# Reading a nanobody interface on a Methanocella ATPase

The target is a cation transport ATPase from Methanocella that contains a heavy-metal-associated domain; the sequence used may be just one domain of it. The site spans a helix and a neighbouring strand, with acidic, basic and hydrophobic side chains.

Target sequence: MEAKEQKKVVLMLENLSCPDCAMKIGAALKHSKGVFDAEVLYTTSKVRVVYDPKLTKAENFVKIIEDIGYGVKEIKHLS

Starting nanobody: EVQLVESGGGLVQAGGSLRLSCAASGSISDIIVSRWYRQAPGKQRELVASILSSGSTRYVDSVKGRFTISRDNAENTLYLQMNSLKPEDTAVYYCWDLPESYDGPGYWGQGTQVTVSS

Modelled complex:
């Protein structure tokens, strides 16, 4: 059994002031292609995504978040 | 190192038009989102318009129908067409780019002054 490659990214958002919006962002990311997990860190306005780099990239996560109505102001690639 | 340079600012009478440009000094590929911000004296910097790599655009209500953001991907240049200018549009305008491969808060321009007189 071959392990899938995983990458992690943290996206810093403009002030995240709505718990329902945080849940919507998390759900949309979790259901998108190539995402293994997405965690919204509401109190710090951060989103952490674990994904398969062969299937997706951070650009897609930014598009999802921006389409919901939140601006991404910083990106940090982990690993 | 990439540097963003705005141009096209200046003094214009109310009702007039200006076109701002933002060019990169280096090669930037894979830009995810580009934005124009502005900052009037004594106020906080505010978003004016954004454009995603998909072409989708967003505007603050005060400029909708008057301003158009666009990007020439071949020239790697971001534009802001500003029509029907009002004195309240007076500000320093900044461009901002976030590329996929960058770690951090994106690249900021140095700003260009737009002054709209009655």
């Amino acid at each position: 059994m071959e392990a899938k490659e995983q990458k992690k990214v943290v996206l810093m958002l403009e002030n995240l002031s709505c718990p329902d919006c945080a849940m919507k962002i998390g759900a949309a990311l979790k259901h998108s292609k190539g995402v293994f997990d997405a965690e919204v860190l509401y109190t710090t306005s951060k989103v952490r995504v674990v994904y398969d780099p062969k299937l997706t990239k951070a650009e897609n996560f930014v598009k999802i978040i921006e389409d919901i109505g939140y601006g991404v102001k910083e990106i940090k690639h982990l690993s | 190192e990439v540097q963003l340079v705005e141009s096209g600012g200046g003094l214009v009478q109310a009702g007039g038009s200006l076109r701002l440009s933002c060019a990169a000094s280096g090669s930037i590929s894979d830009i995810i989102v580009s934005r124009w911000y502005r900052q009037a004296p004594g106020k906080q910097r505010e978003l004016v318009a954004s454009i995603l790599s998909s072409g989708s655009t967003r505007y603050v209500d005060s400029v909708k129908g008057r301003f158009t953001i666009s990007r020439d991907n071949a020239e790697n240049t971001l534009y802001l067409q500003m029509n029907s200018l009002k004195p309240e549009d007076t500000a320093v305008y900044y461009c901002w780019d976030l590329p996929e491969s960058y770690d951090g808060p994106g690249y900021w321009g140095q700003g260009t002054q737009v002054t709209v007189s009655s």

All structures and binding outcomes here come from computation, not experiment. Numbering runs sequentially along each chain, without an antibody scheme. Mutations are always in the nanobody and are made on the working design, the best so far.

## 1. What does D103T do?

D103, in CDR3, lies against target K76 and H77 and hydrogen-bonds to the H77 backbone. The mutation is predicted to be neutral and is not kept. Threonine retains that bond and the K76 contact, suggesting the negative charge is dispensable.

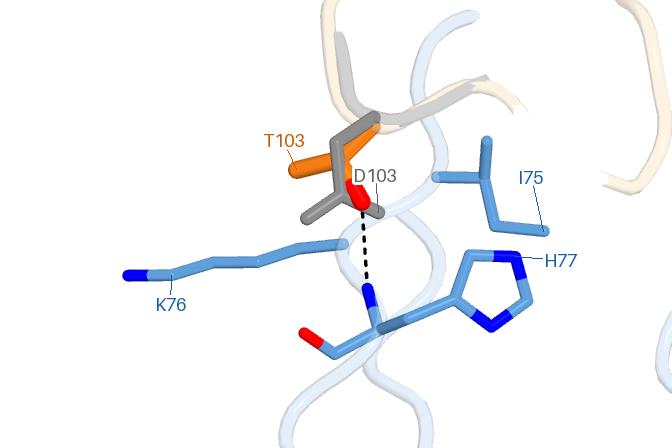
D103T beside target I75, K76 and H77, with the old side chain gray, the new one orange and target residues blue. Here and below, any dashes link polar atoms that lie close in one sampled model; the text follows the consensus of the predictions, so the two can differ.

## 2. How does L52H+P105R fare?

L52, in CDR2, rests on target K63 and E66, and P105, in CDR3, on target E74. Predicted binding is essentially unchanged, so the working design stays. Histidine hydrogen-bonds to the target's E59 backbone and arginine forms a salt bridge with E74, yet these contacts bring no net gain.

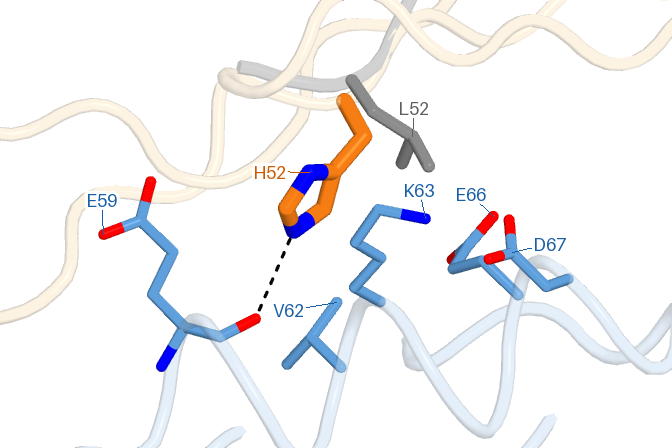
L52H with target E59, V62, K63, E66 and D67.

## 3. What follows from V33I+D103T?

V33, in CDR1, only grazes target V62 and E66, while D103 meets target K76 and H77. The pair is predicted to be beneficial and becomes the working design. Isoleucine now packs against target E66, and threonine behaves as before. Since D103T alone was neutral, isoleucine's extra carbon probably supplies the gain.

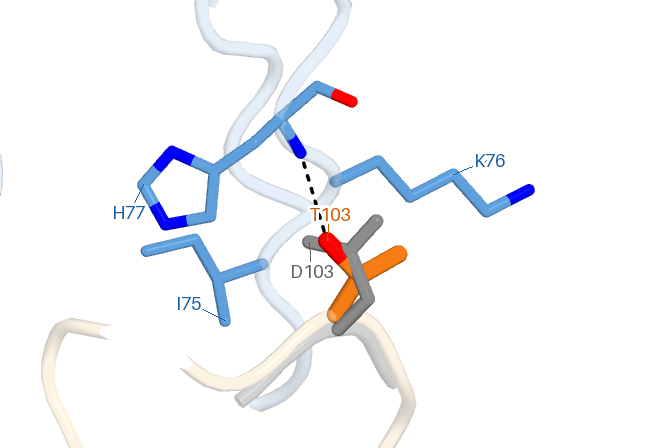
D103T with target I75, K76 and H77.

## 4. What about E100D+P105K?

E100, in CDR3, lies on target K57 and A58 and hydrogen-bonds to the A58 and E59 backbone; P105 touches target E74. The modelled interaction gets weaker, and the pair is dropped. Lysine still meets E74, but aspartate holds only target H77, and nanobody T103 loses its contacts. Aspartate may be too short to reach the helix, though either mutation could contribute.

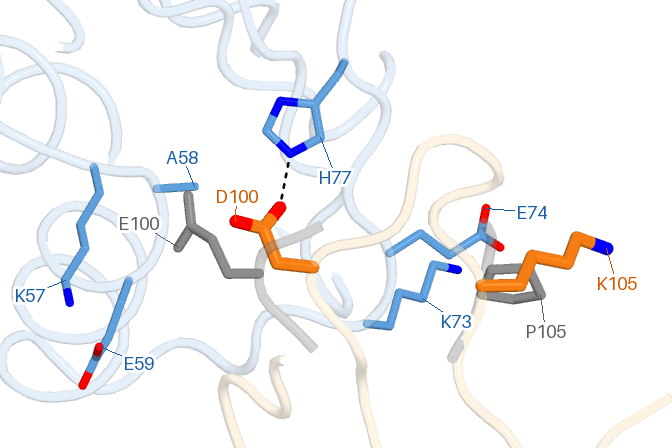
E100D and P105K with target K57, A58, E59, K73, E74 and H77.

## 5. What comes of I33Y+G104A?

I33 sits against target E66, and G104, in CDR3, pairs backbone to backbone with target I75. This design is much less likely to bind, by the model, and is discarded. It has no reliable placement. Tyrosine may crowd the helix, or alanine may disturb the backbone pairing.

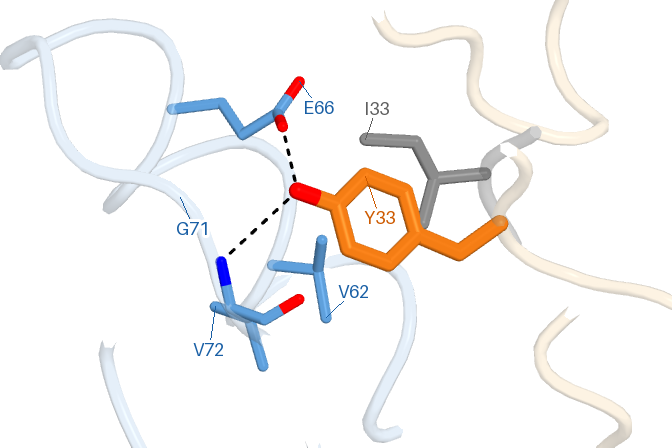
I33Y with target V62, E66, G71 and V72.

## 6. How does P99D+P105K compare?

P99, in CDR3, brushes target I75, and P105 rests on target E74. Predicted binding is far weaker, so neither mutation stays. Aspartate finds no stable partner, lysine only skims the strand, and nanobody T103 again loses its hold. Removing both prolines may loosen the loop.

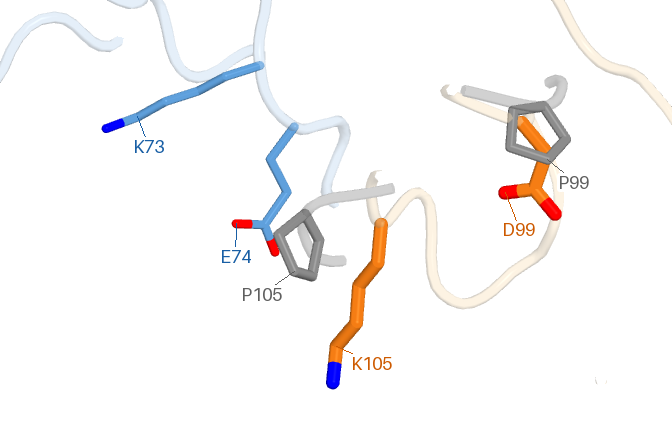
P105K and P99D with target K73 and E74.

## 7. What is the effect of T103H?

T103 touches target K76 and hydrogen-bonds to the target's H77 backbone. The mutation is predicted to be strongly deleterious and is rejected. Histidine keeps the bond but packs on H77 instead of K76. Its ring may fit worse than small threonine or aspartate, although the contacts hardly explain so large a loss.

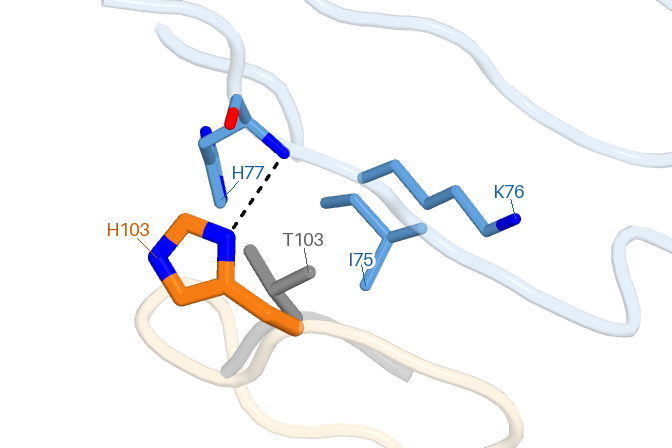
T103H with target I75, K76 and H77.

## 8. What happens with L98D+E100D?

L98, in CDR3, makes a hydrophobic contact with target I75, and E100 reaches the start of the target helix. The modelled interaction gets much weaker, and the working design stands. No dependable pose emerges. A charge against isoleucine is plausibly costly, but the shortened residue 100 may share the blame.

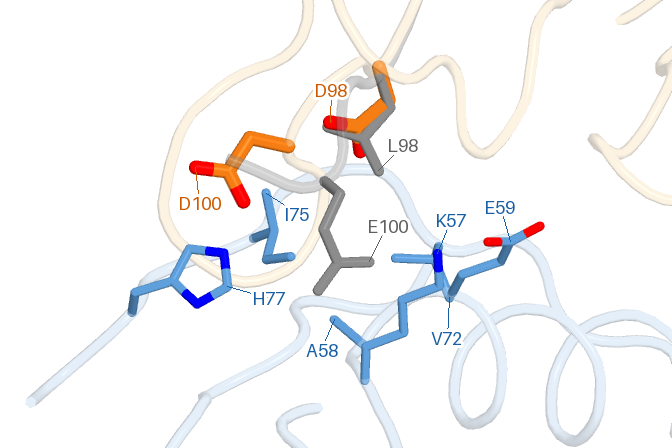
E100D and L98D laid onto the earlier design's pose, with target K57, A58, E59, V72, I75 and H77.

## 9. Where does Y102W+P105V lead?

Y102, in CDR3, lightly touches target I75 and H77, while P105 meets target E74. The design is far less likely to bind, by the model, and is set aside. Its position on the target is uncertain, so contacts offer no explanation; a larger ring or a lost proline could reshape the loop.

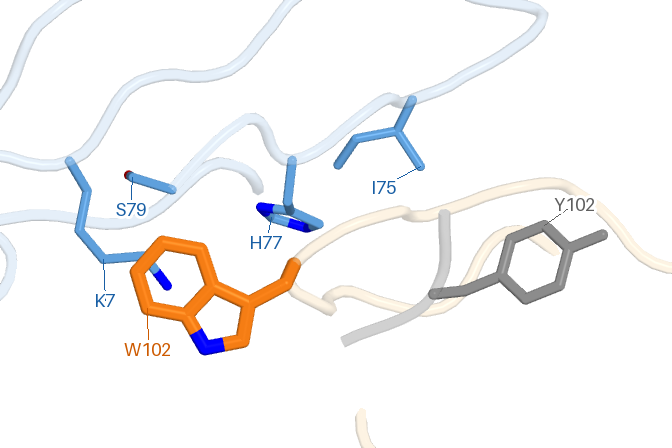
Y102W laid onto the earlier design's pose, with target K7, I75, H77 and S79.

## 10. What does L52E+S101Y bring?

L52 now rests on target E66, and S101, in CDR3, scarcely reaches target H77. Predicted binding is stronger, and both mutations enter the working design. The contacts do not explain why: glutamate sits near the like charges of target E66 and D67, and tyrosine still only grazes H77. Neither can be credited separately.

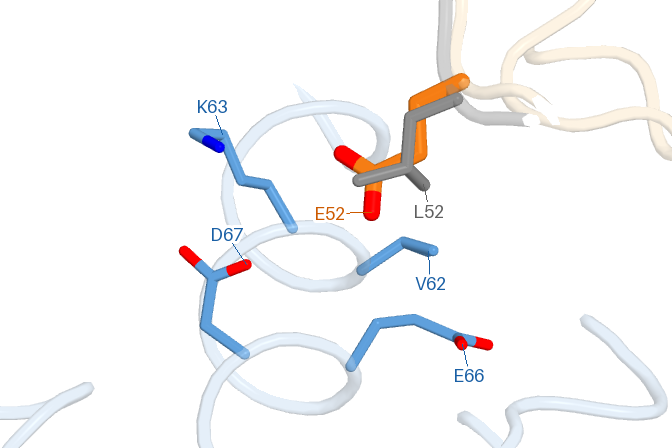
L52E with target V62, K63, E66 and D67.

## 11. How does R35Y play out?

R35, in CDR1, forms a salt bridge with target E66 and hydrogen-bonds to the target's V72 backbone. The mutation is predicted to be highly deleterious, so arginine stays. The variant cannot be placed with confidence, probably because tyrosine lacks the positive charge and flexible reach that link helix and loop.

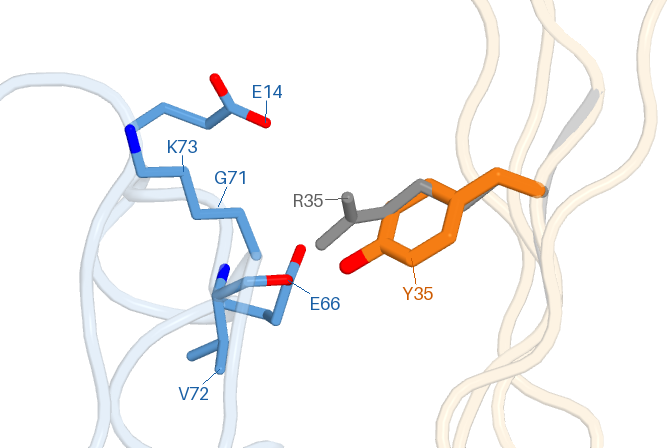
R35Y laid onto the earlier design's pose, with target E14, E66, G71, V72 and K73.

## 12. What results from E100D+T103D?

E100 bonds to the target backbone at A58, E59 and H77, and T103 meets target K76 and H77. Predicted binding is much weaker, with no trustworthy pose, and the pair is dropped. Aspartate at 103 matched threonine earlier, so suspicion falls on E100D, though it is never tested alone.

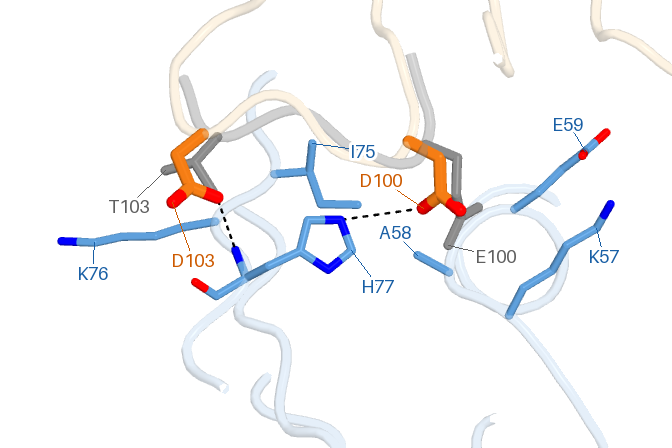
E100D and T103D with target K57, A58, E59, I75, K76 and H77.

## 13. What does R58N change?

Nanobody R58, in CDR2, now lies on target E66 and forms a salt bridge with target D67. The modelled interaction gets far weaker, and arginine is retained. Asparagine makes no lasting contact, presumably being too short and lacking the charge this acidic patch attracts.

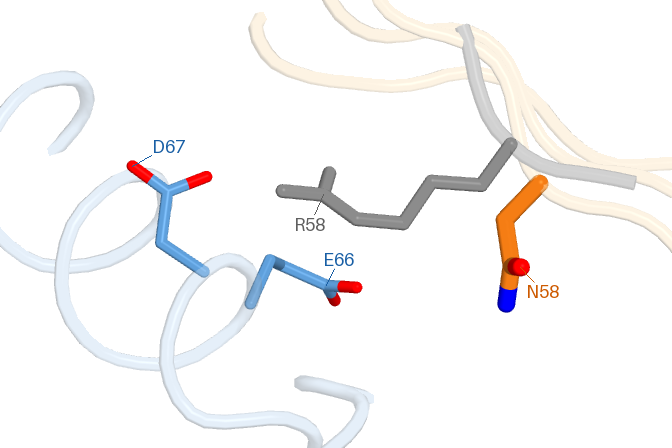
R58N with target E66 and D67.

## 14. How does I33L+R58Y perform?

I33 and R58 both touch target E66, and R58 also pairs with target D67. The combination is predicted to be severely deleterious and is not adopted. No convincing pose is found. Losing arginine could suffice, as with R58N, so leucine's own effect remains unknown.

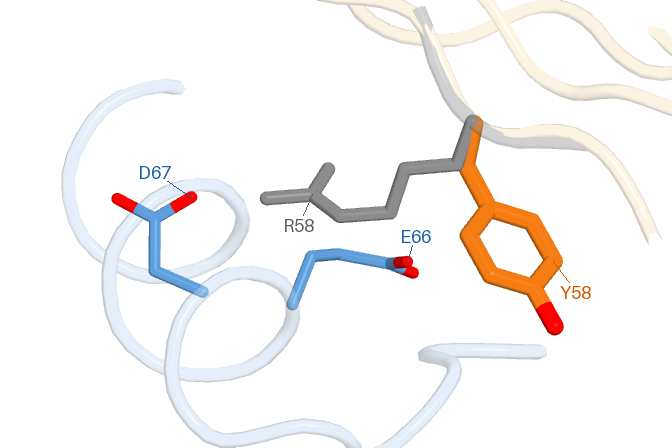
R58Y laid onto the earlier design's pose, with target E66 and D67.

## 15. What happens with E52H?

E52 sits close to the acidic target residues E66 and D67. The variant is more likely to bind, by the model, and becomes the working design. Histidine hydrogen-bonds to the target's E59 backbone and packs on E59 and K63. Nanobody S53 and S54 gain helix contacts, and R58 moves its salt bridge to target E66.

Relieved repulsion and closer packing probably help. Histidine gave no gain over leucine when paired with P105R, so its advantage may depend on context.

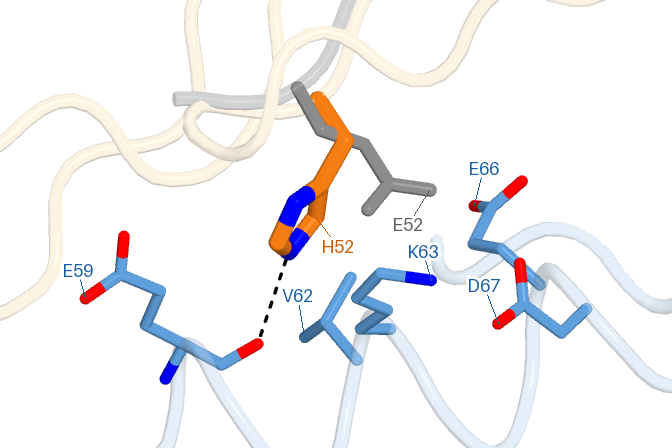
E52H with target E59, V62, K63, E66 and D67.

## 16. What about P105S?

P105 lies against target E74. The mutation is predicted to be neutral, and proline stays. Serine hydrogen-bonds to E74, and nanobody R35 adds a salt bridge with target E14. These gains may merely offset proline's packing and rigidity.

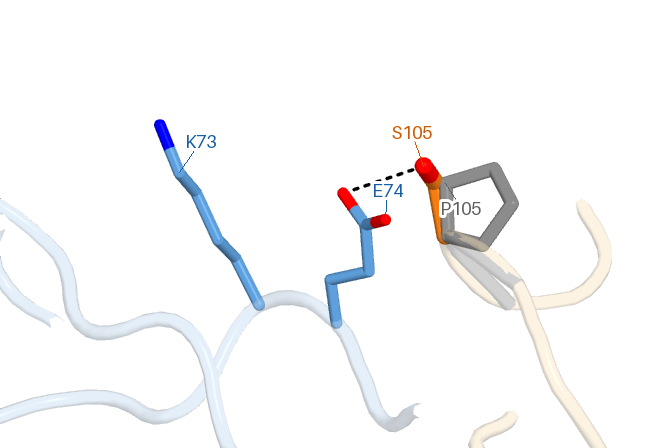
P105S with target K73 and E74.

## 17. What does R35Y+R58K do?

Both arginines form salt bridges with target E66, and R35 also bonds to the target's V72 backbone. Predicted binding is far weaker, leaving the working design unchanged. No reliable pose appears. R35Y did as much alone, so whether lysine can serve at 58 is unresolved.

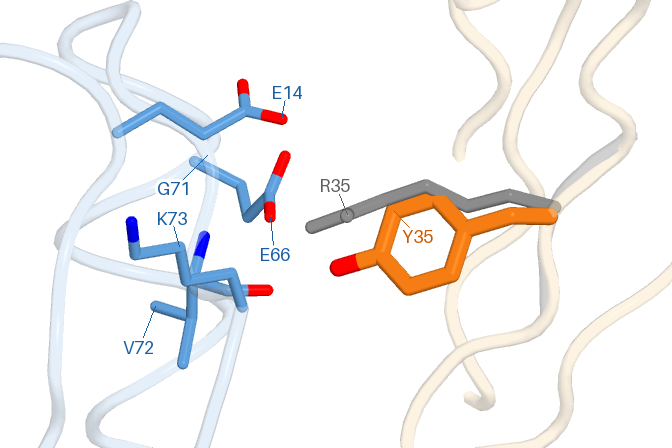
R35Y laid onto the earlier design's pose, with target E14, E66, G71, V72 and K73.

## Which design ranks highest?

Design 15 does, carrying V33I+L52H+S101Y+D103T relative to the start. Its predicted binding is much stronger than the starting nanobody's, and its interface is modelled with confidence.

Final nanobody: EVQLVESGGGLVQAGGSLRLSCAASGSISDIIISRWYRQAPGKQRELVASIHSSGSTRYVDSVKGRFTISRDNAENTLYLQMNSLKPEDTAVYYCWDLPEYYTGPGYWGQGTQVTVSS

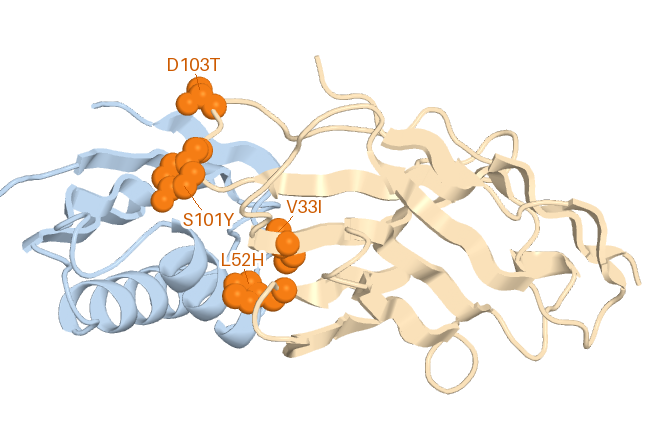
The final complex, with the target pale blue, the nanobody pale orange and side chains that differ from the start as orange spheres.

## What does this target want from a binder?

On the helix, the predictions favor arginines at nanobody positions 35 and 58 facing acidic target E66, isoleucine at 33 packing beside them, and histidine over glutamate at 52, against target E59 and K63. Along the strand, they favor a small polar residue at 103 bonding to the target's H77 backbone. Proline or serine serves at 105.

Less certainly, since they change only in pairs, they favor hydrophobic L98 and backbone-paired G104 against target I75, and the long glutamate at 100. Nanobody I32 and W96 also contact the target but are untested, and Y101's contribution is unclear.

The predictions argue against tyrosine at 35, uncharged replacements at 58, histidine at 103 and, tentatively, shortening E100. Extra polar contacts alone do not guarantee stronger predicted binding.